# A minibinder for a DUF721 protein, one mutation at a time

The starting design is a helical minibinder of 91 residues, modelled against a mostly helical face of its target, a DUF721 domain-containing protein.

Target: MKPRRDDRSGQRGPQAMGDLVAGLMARSGYAQVQSADALQEAWSKAAGDAFAAHSRAGNINRGKLEVWVENSAISQAISFQKREILKQLQTALPDRRIEEIRIKVGRIN

Starting design: NSKKSKAGGGAAASPEDEADQEEFDRLDPNEDDNLSPPQKERQFRRFLVYVRAVLRRAAAGAGGPETRRNAEILREIAPIVIRNFLRRNAA

Structure prediction before any mutation:
Amino acid sequence: MKPRRDDRSGQRGPQAMGDLVAGLMARSGYAQVQSADALQEAWSKAAGDAFAAHSRAGNINRGKLEVWVENSAISQAISFQKREILKQLQTALPDRRIEEIRIKVGRIN
Amino acid sequence: NSKKSKAGGGAAASPEDEADQEEFDRLDPNEDDNLSPPQKERQFRRFLVYVRAVLRRAAAGAGGPETRRNAEILREIAPIVIRNFLRRNAA
Repeated sequence: MKPRRDDRSGQRGPQAMGDLVAGLMARSGYAQVQSADALQEAWSKAAGDAFAAHSRAGNINRGKLEVWVENSAISQAISFQKREILKQLQTALPDRRIEEIRIKVGRIN
Repeated sequence: NSKKSKAGGGAAASPEDEADQEEFDRLDPNEDDNLSPPQKERQFRRFLVYVRAVLRRAAAGAGGPETRRNAEILREIAPIVIRNFLRRNAA
């Protein structure tokens, strides 16, 4: 028996404090780590294992995802699939608002 | 199609093939965002010429460490690029 009839003051729902805290600060560090892992995983799935082995996702700056590639051969190969990769990234990570992929040749570690 | 090749033109690597290879090496991968289907097909053909040239140079022992590394990478990824391009453009 739920005392909902007497507690229609709205106390049955989750407290707004819990929701606010989840959205504020205590999770920002944890969310940042999960966000970086999610970006790399989405990149690997969108680009495929062969391309992901020779590339890495970098920062997102004003809707532009930096993608670092090992050499020019990889950069040209990715460019042919750029729109399909972007579509998959947007589907996987709509919150990131990725609008464009910018390919740069450099260290991928 | 914009230009006919010479009749009985060089069956070996022509100056035009070498010029196309050098131009392909300078292509900016970020410029293709708005390419039309014919432009994408031309770029894909240039990629195939590039792959052929790198693999031939590596097989002949020509070129330096970069050519060998590119050949190793292209052996892995070129089949994937070709398959994906043909699949997406066969629809």

The binder's fourth helix lies across target Ala50, Phe51, Ile74 and Ala77, while its third meets target Phe80. Its first helix and the following loop touch target Gln76, and its second helix reaches a strand at target Ile103. All structures and outcomes here come from computer prediction, with nothing measured experimentally.

## Ile73→Tyr

What does an aromatic ring do in the fourth helix?

Result: The mutation is predicted to be deleterious. Binder Ile73 rests against target His54 and Ile74, whereas the mutant cannot be placed reliably. Tyrosine may be too bulky.

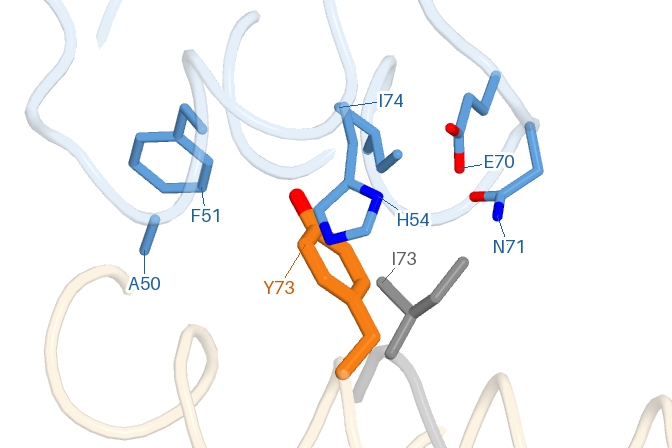
Ile73→Tyr, with the old side chain gray, the new one orange, and target residues including His54 and Ile74 blue. Here and below, any dashes link polar atoms that lie close in one sampled model; the text counts only contacts that most of the models share.

## Phe47→Ala

How does the third helix fare without this ring?

Result: Removing it is predicted to be harmful. Binder Phe47 covers target Ala77 and Phe80. With alanine, no dependable binding arrangement emerges, perhaps because a methyl group buries too little surface.

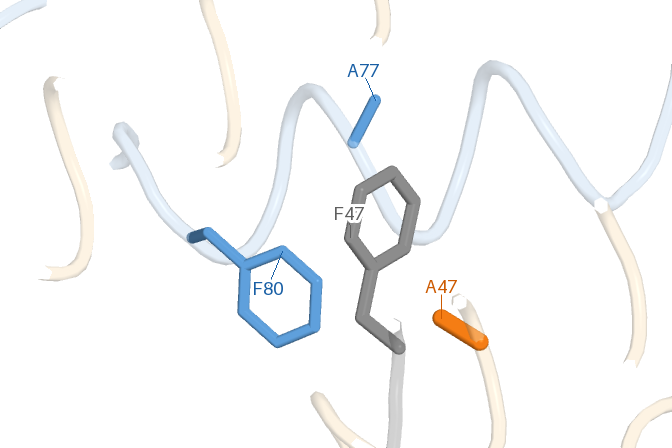
Phe47→Ala beside target Ala77 and Phe80.

## Asp33→Glu

Does a longer acid in the second helix matter?

Result: The change is predicted to be neutral. Binder Asp33 sits near the similarly charged target Glu100, while glutamate grazes target Arg83 instead. The starting design remains the current lead.

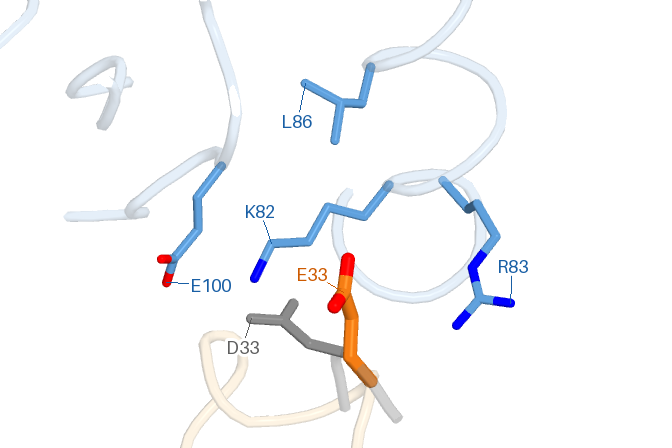
Asp33→Glu near target Arg83 and Glu100.

## Phe47→Lys

Can lysine stand in for phenylalanine?

Result: Lysine is predicted to be deleterious, and the complex becomes uncertain. A flexible, charged chain probably replaces the ring poorly against nonpolar target Ala77 and Phe80.

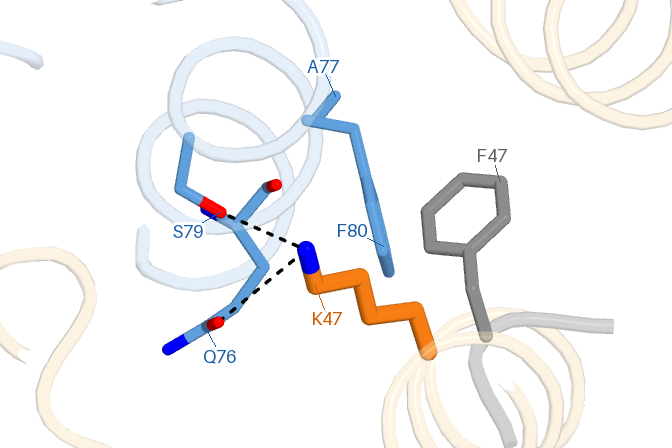
Phe47→Lys with target Gln76, Ala77, Ser79 and Phe80.

## Gln43→Phe

What about an extra ring in the third helix?

Result: This one is predicted to be harmless, without improving on the current lead. It keeps glutamine's contact with target Phe80 and adds target Gln76. However, binder Phe47 loses target Phe80, so gains and losses may cancel.

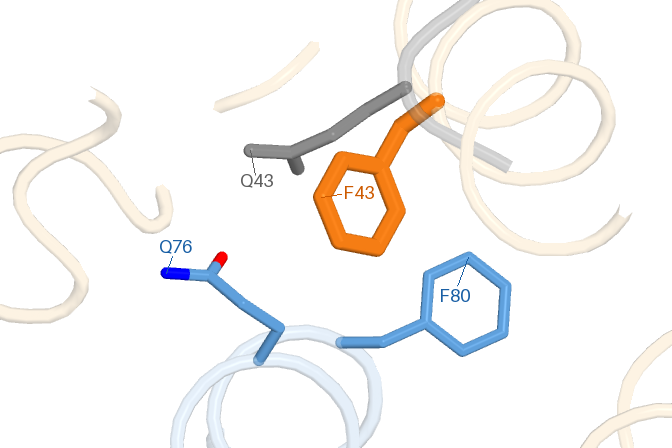
Gln43→Phe beside target Gln76 and Phe80.

## Asp32→Phe

What happens when a second-helix acid turns aromatic?

Result: The mutation is predicted to be strongly beneficial, and the mutant becomes the current lead. Aspartate only skims target Ser79, Phe80 and Lys82, whereas phenylalanine settles against the first two, plausibly burying more nonpolar surface. Binder Phe44 also meets target Phe80, and binder Asp25 gains a hydrogen bond to target Ser72, although binder Pro29 loses its backbone bond to target Lys82.

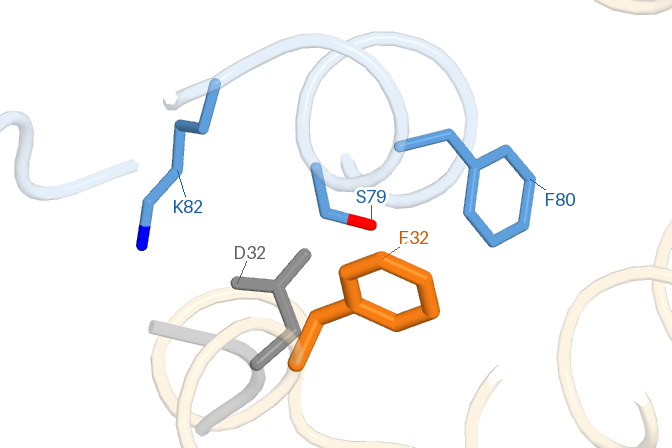
Asp32→Phe with target Ser79, Phe80 and Lys82.

## Asp25→Glu

How does the first helix respond to a longer acid?

Result: The effect is predicted to be neutral. The hydrogen bond to target Ser72 disappears, but binder Gln43 and Tyr50 regain contact with target Phe80 and Ala73, respectively, which may compensate.

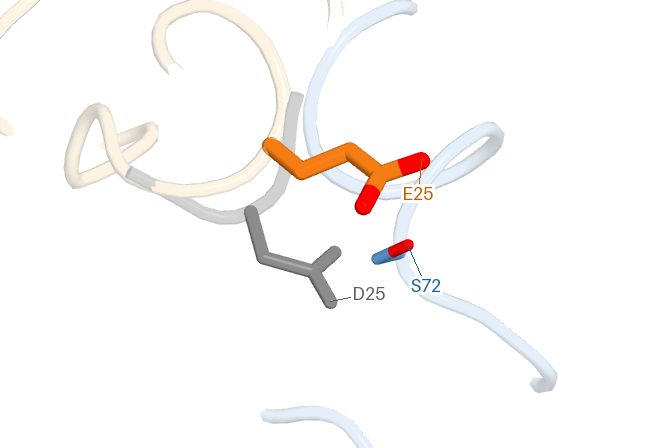
Asp25→Glu near target Ser72.

## Phe47→Met

Can a flexible nonpolar chain replace the ring?

Result: Methionine is predicted to be harmful. It retains target Phe80 but loses target Ala77, suggesting that shape matters here as well as hydrophobicity.

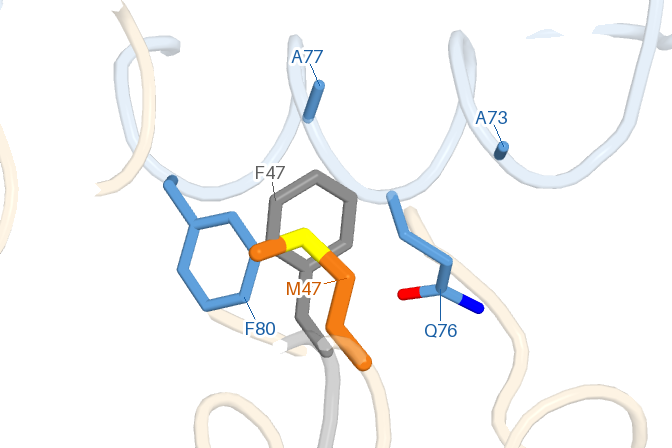
Phe47→Met with target Ala73, Gln76, Ala77 and Phe80.

## Glu76→Ile

What if a fourth-helix acid becomes nonpolar?

Result: The swap is predicted to be neutral. Binder Glu76 touches target Ala50 and hydrogen-bonds to target His54. Isoleucine merely brushes the alanine, so that bond appears dispensable.

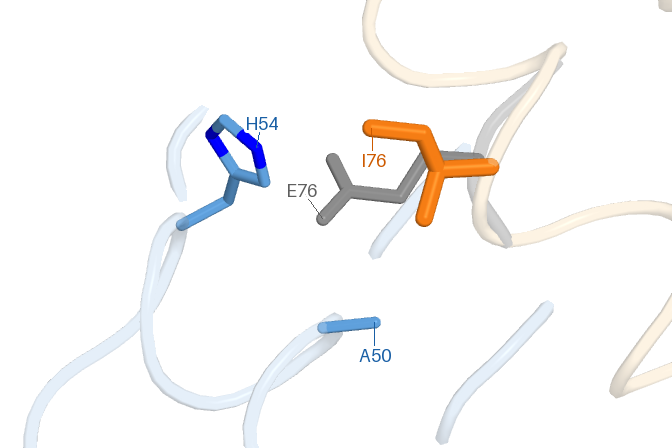
Glu76→Ile beside target Ala50 and His54.

## Phe47→Arg

Can arginine's flat tip serve as a ring?

Result: Arginine is predicted to be severely deleterious. It reaches target Phe80 but misses target Ala77, and binder Lys40 ends up near the likewise positive target Arg83. Putting charge on a nonpolar patch probably adds to the cost.

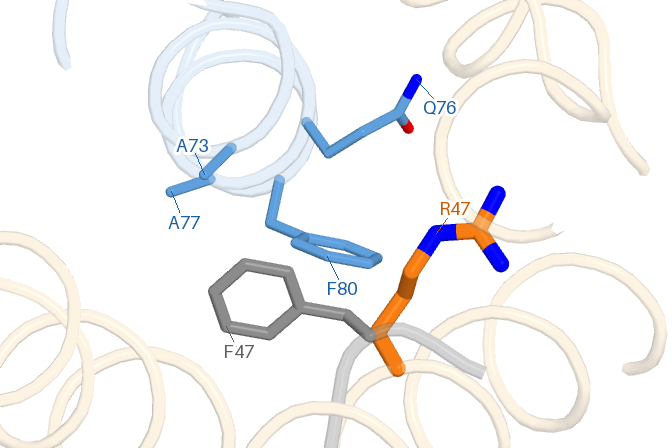
Phe47→Arg with target Ala73, Gln76, Ala77 and Phe80.

## Asn70→Lys

How does a longer, positive side chain fare in the fourth helix?

Result: It is predicted to be helpful, and joins Phe32 in the current lead. Asparagine hydrogen-bonds to target Asn71. Lysine lies along target Asn71 and Ala73 and bonds to target Ser72, so its length seems to supply both packing and a polar contact.

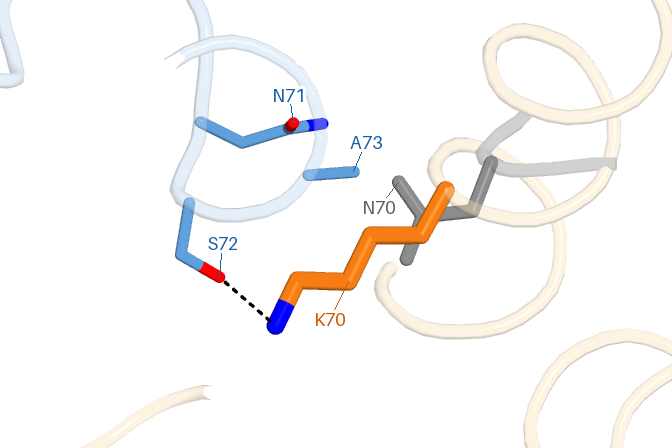
Asn70→Lys with target Asn71, Ser72 and Ala73.

## Asn30→Tyr

What does a large ring do in place of this second-helix amide?

Result: Tyrosine is predicted to be harmful. Binder Asn30 nestles against target Arg102 and Ile103, hydrogen-bonding to the latter's backbone. Tyrosine instead meets target Leu86 and Glu100 and bonds to the backbone of target Ile101. The binder shifts and loses hydrogen bonds to target Ser72 and Gln76, which may outweigh the new contacts.

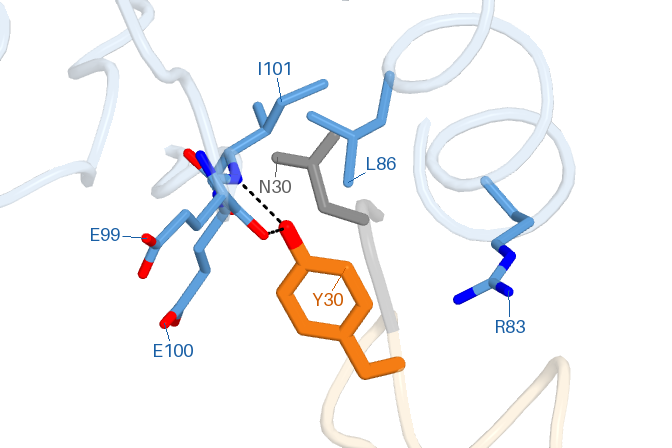
Asn30→Tyr near target Leu86, Glu100 and Ile101, with the old binder overlaid on the new pose.

## Ile77→Val

Does trimming one carbon from the fourth helix matter?

Result: The trim is predicted to be beneficial, and enters the current lead. Valine keeps target Ala50, Phe51 and Ala77 while giving up target Ile74. Binder Ile80 now reaches target Phe51, hinting that a smaller residue lets the helix seat better.

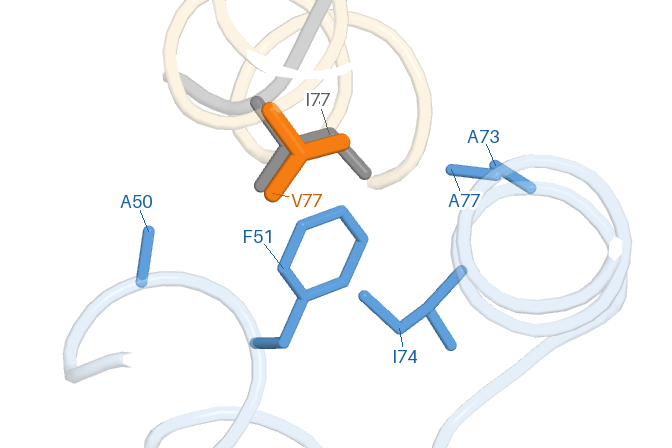
Ile77→Val among target Ala50, Phe51, Ile74 and Ala77.

## Asp33→Ala

What follows from removing this second-helix charge?

Result: The loss is predicted to be deleterious. In the current lead, aspartate lightly touches target Ser79, Lys82 and Arg83, while alanine makes no lasting contact. Since glutamate is tolerated earlier, attraction to the positive pair may matter.

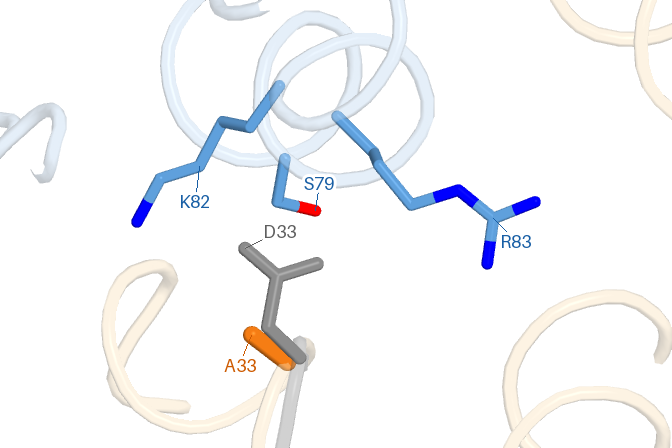
Asp33→Ala near target Ser79, Lys82 and Arg83.

## Asn30→Leu

Can a nonpolar residue of similar size replace asparagine?

Result: Leucine is predicted to be harmful. It loses target Arg102 and Ile103, backbone hydrogen bond included, and finds no stable partner. Together with the tyrosine mutant, this suggests a need for a compact polar group.

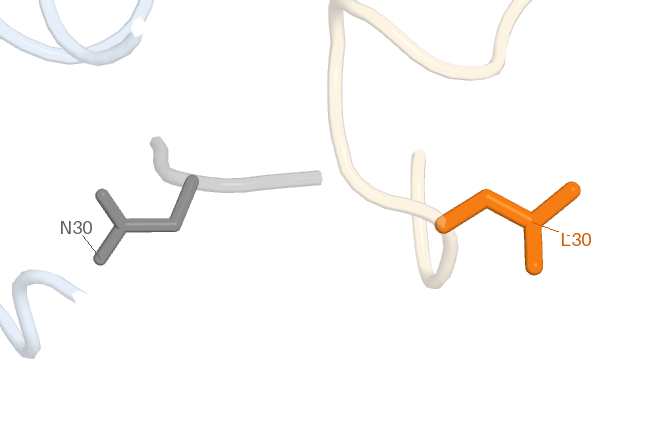
Asn30→Leu, with the old binder overlaid on the new pose and no target residue near enough to draw.

## Pro29→Thr

What if the second helix trades proline for threonine?

Result: The trade is predicted to be deleterious. Proline fits against target Ser75 and Ile103. Threonine hydrogen-bonds to that serine and touches target Gln76 and Ser79, but neither it nor binder Asn30 packs against target Ile103, possibly loosening the hold on the strand.

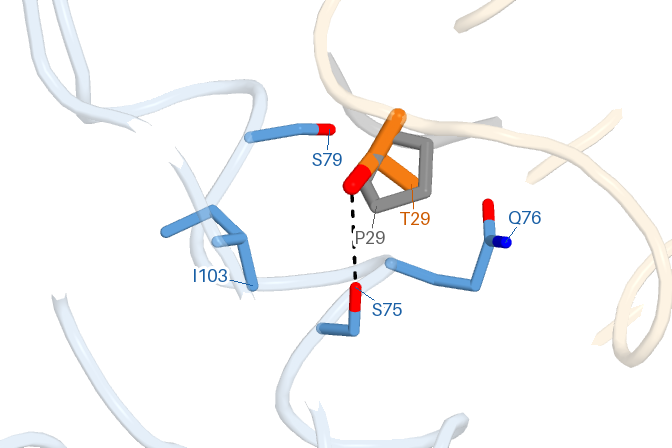
Pro29→Thr with target Ser75, Gln76, Ser79 and Ile103.

## Ile73→Tyr, revisited

How does tyrosine behave alongside binder Lys70 and Val77?

Result: Here it is predicted to be very harmful. Like isoleucine, it contacts target His54 and Ile74. But binder Arg69 loses its salt bridge to target Glu70, and binder Lys70 loses target Asn71 and Ser72. The ring's bulk may displace its neighbors.

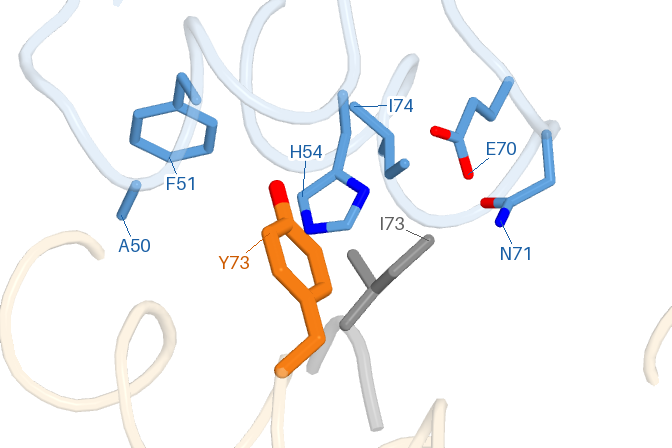
Ile73→Tyr among target His54, Glu70, Asn71 and Ile74.

## Glu76→Ser

What does a short polar residue do at this fourth-helix position?

Result: Serine is predicted to be neutral. It drops the hydrogen bond to target His54 and scarcely reaches target Ala50. As with isoleucine, those contacts seem to count for little.

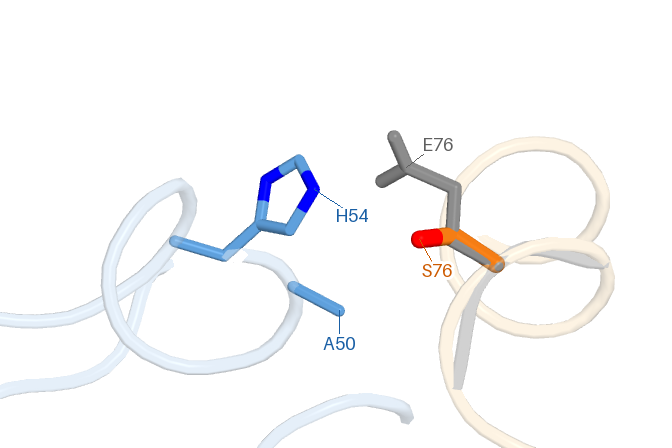
Glu76→Ser beside target Ala50 and His54.

## Leu27→Gln

Does polarity matter in the loop after the first helix?

Result: Glutamine is predicted to be harmless, but is not carried forward. Both residues hydrogen-bond to target Gln76 through their backbone, which likely explains the indifference.

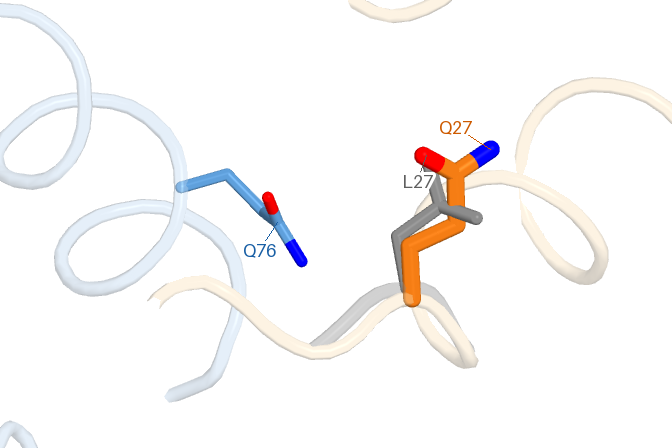
Leu27→Gln near target Gln76.

## Asp32→Phe, Asn70→Lys and Ile77→Val together

The best design carries these three mutations. Together they are predicted to be strongly beneficial relative to the start, and the interface is modelled with confidence.

Final design: NSKKSKAGGGAAASPEDEADQEEFDRLDPNEFDNLSPPQKERQFRRFLVYVRAVLRRAAAGAGGPETRRKAEILREVAPIVIRNFLRRNAA

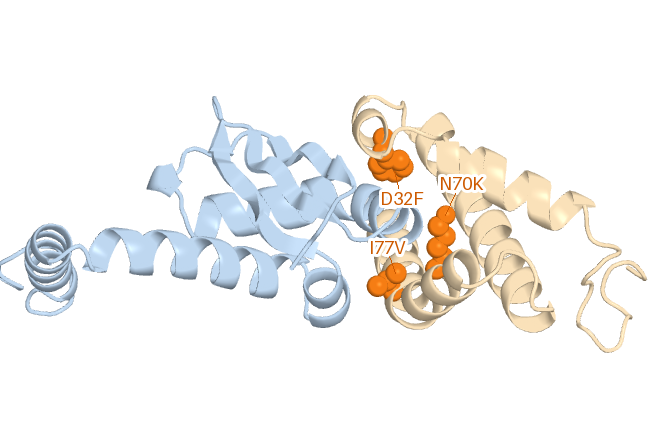
The final complex, with the target pale blue, the binder pale orange and the mutated side chains as orange spheres.

## What this target wants

The predictions favor aromatic cover around target Phe80, supplied by phenylalanines at binder positions 32 and 47. Along the binder's fourth helix they prefer modest branched residues: Ile73 against target His54 and Ile74, and Val77 against target Ala50, Phe51 and Ala77.

Toward the edges, they favor binder Lys70 reaching target Ser72, binder Pro29 and Asn30 holding target Ile103, and an acid at binder position 33 near target Lys82 and Arg83. Binder positions 25, 27, 43 and 76 tolerate the substitutions tried.

In the binder, the predictions argue against small, flexible or charged replacements for Phe47, tyrosine at 73, tyrosine or leucine at 30, threonine at 29, and removing the charge at 33.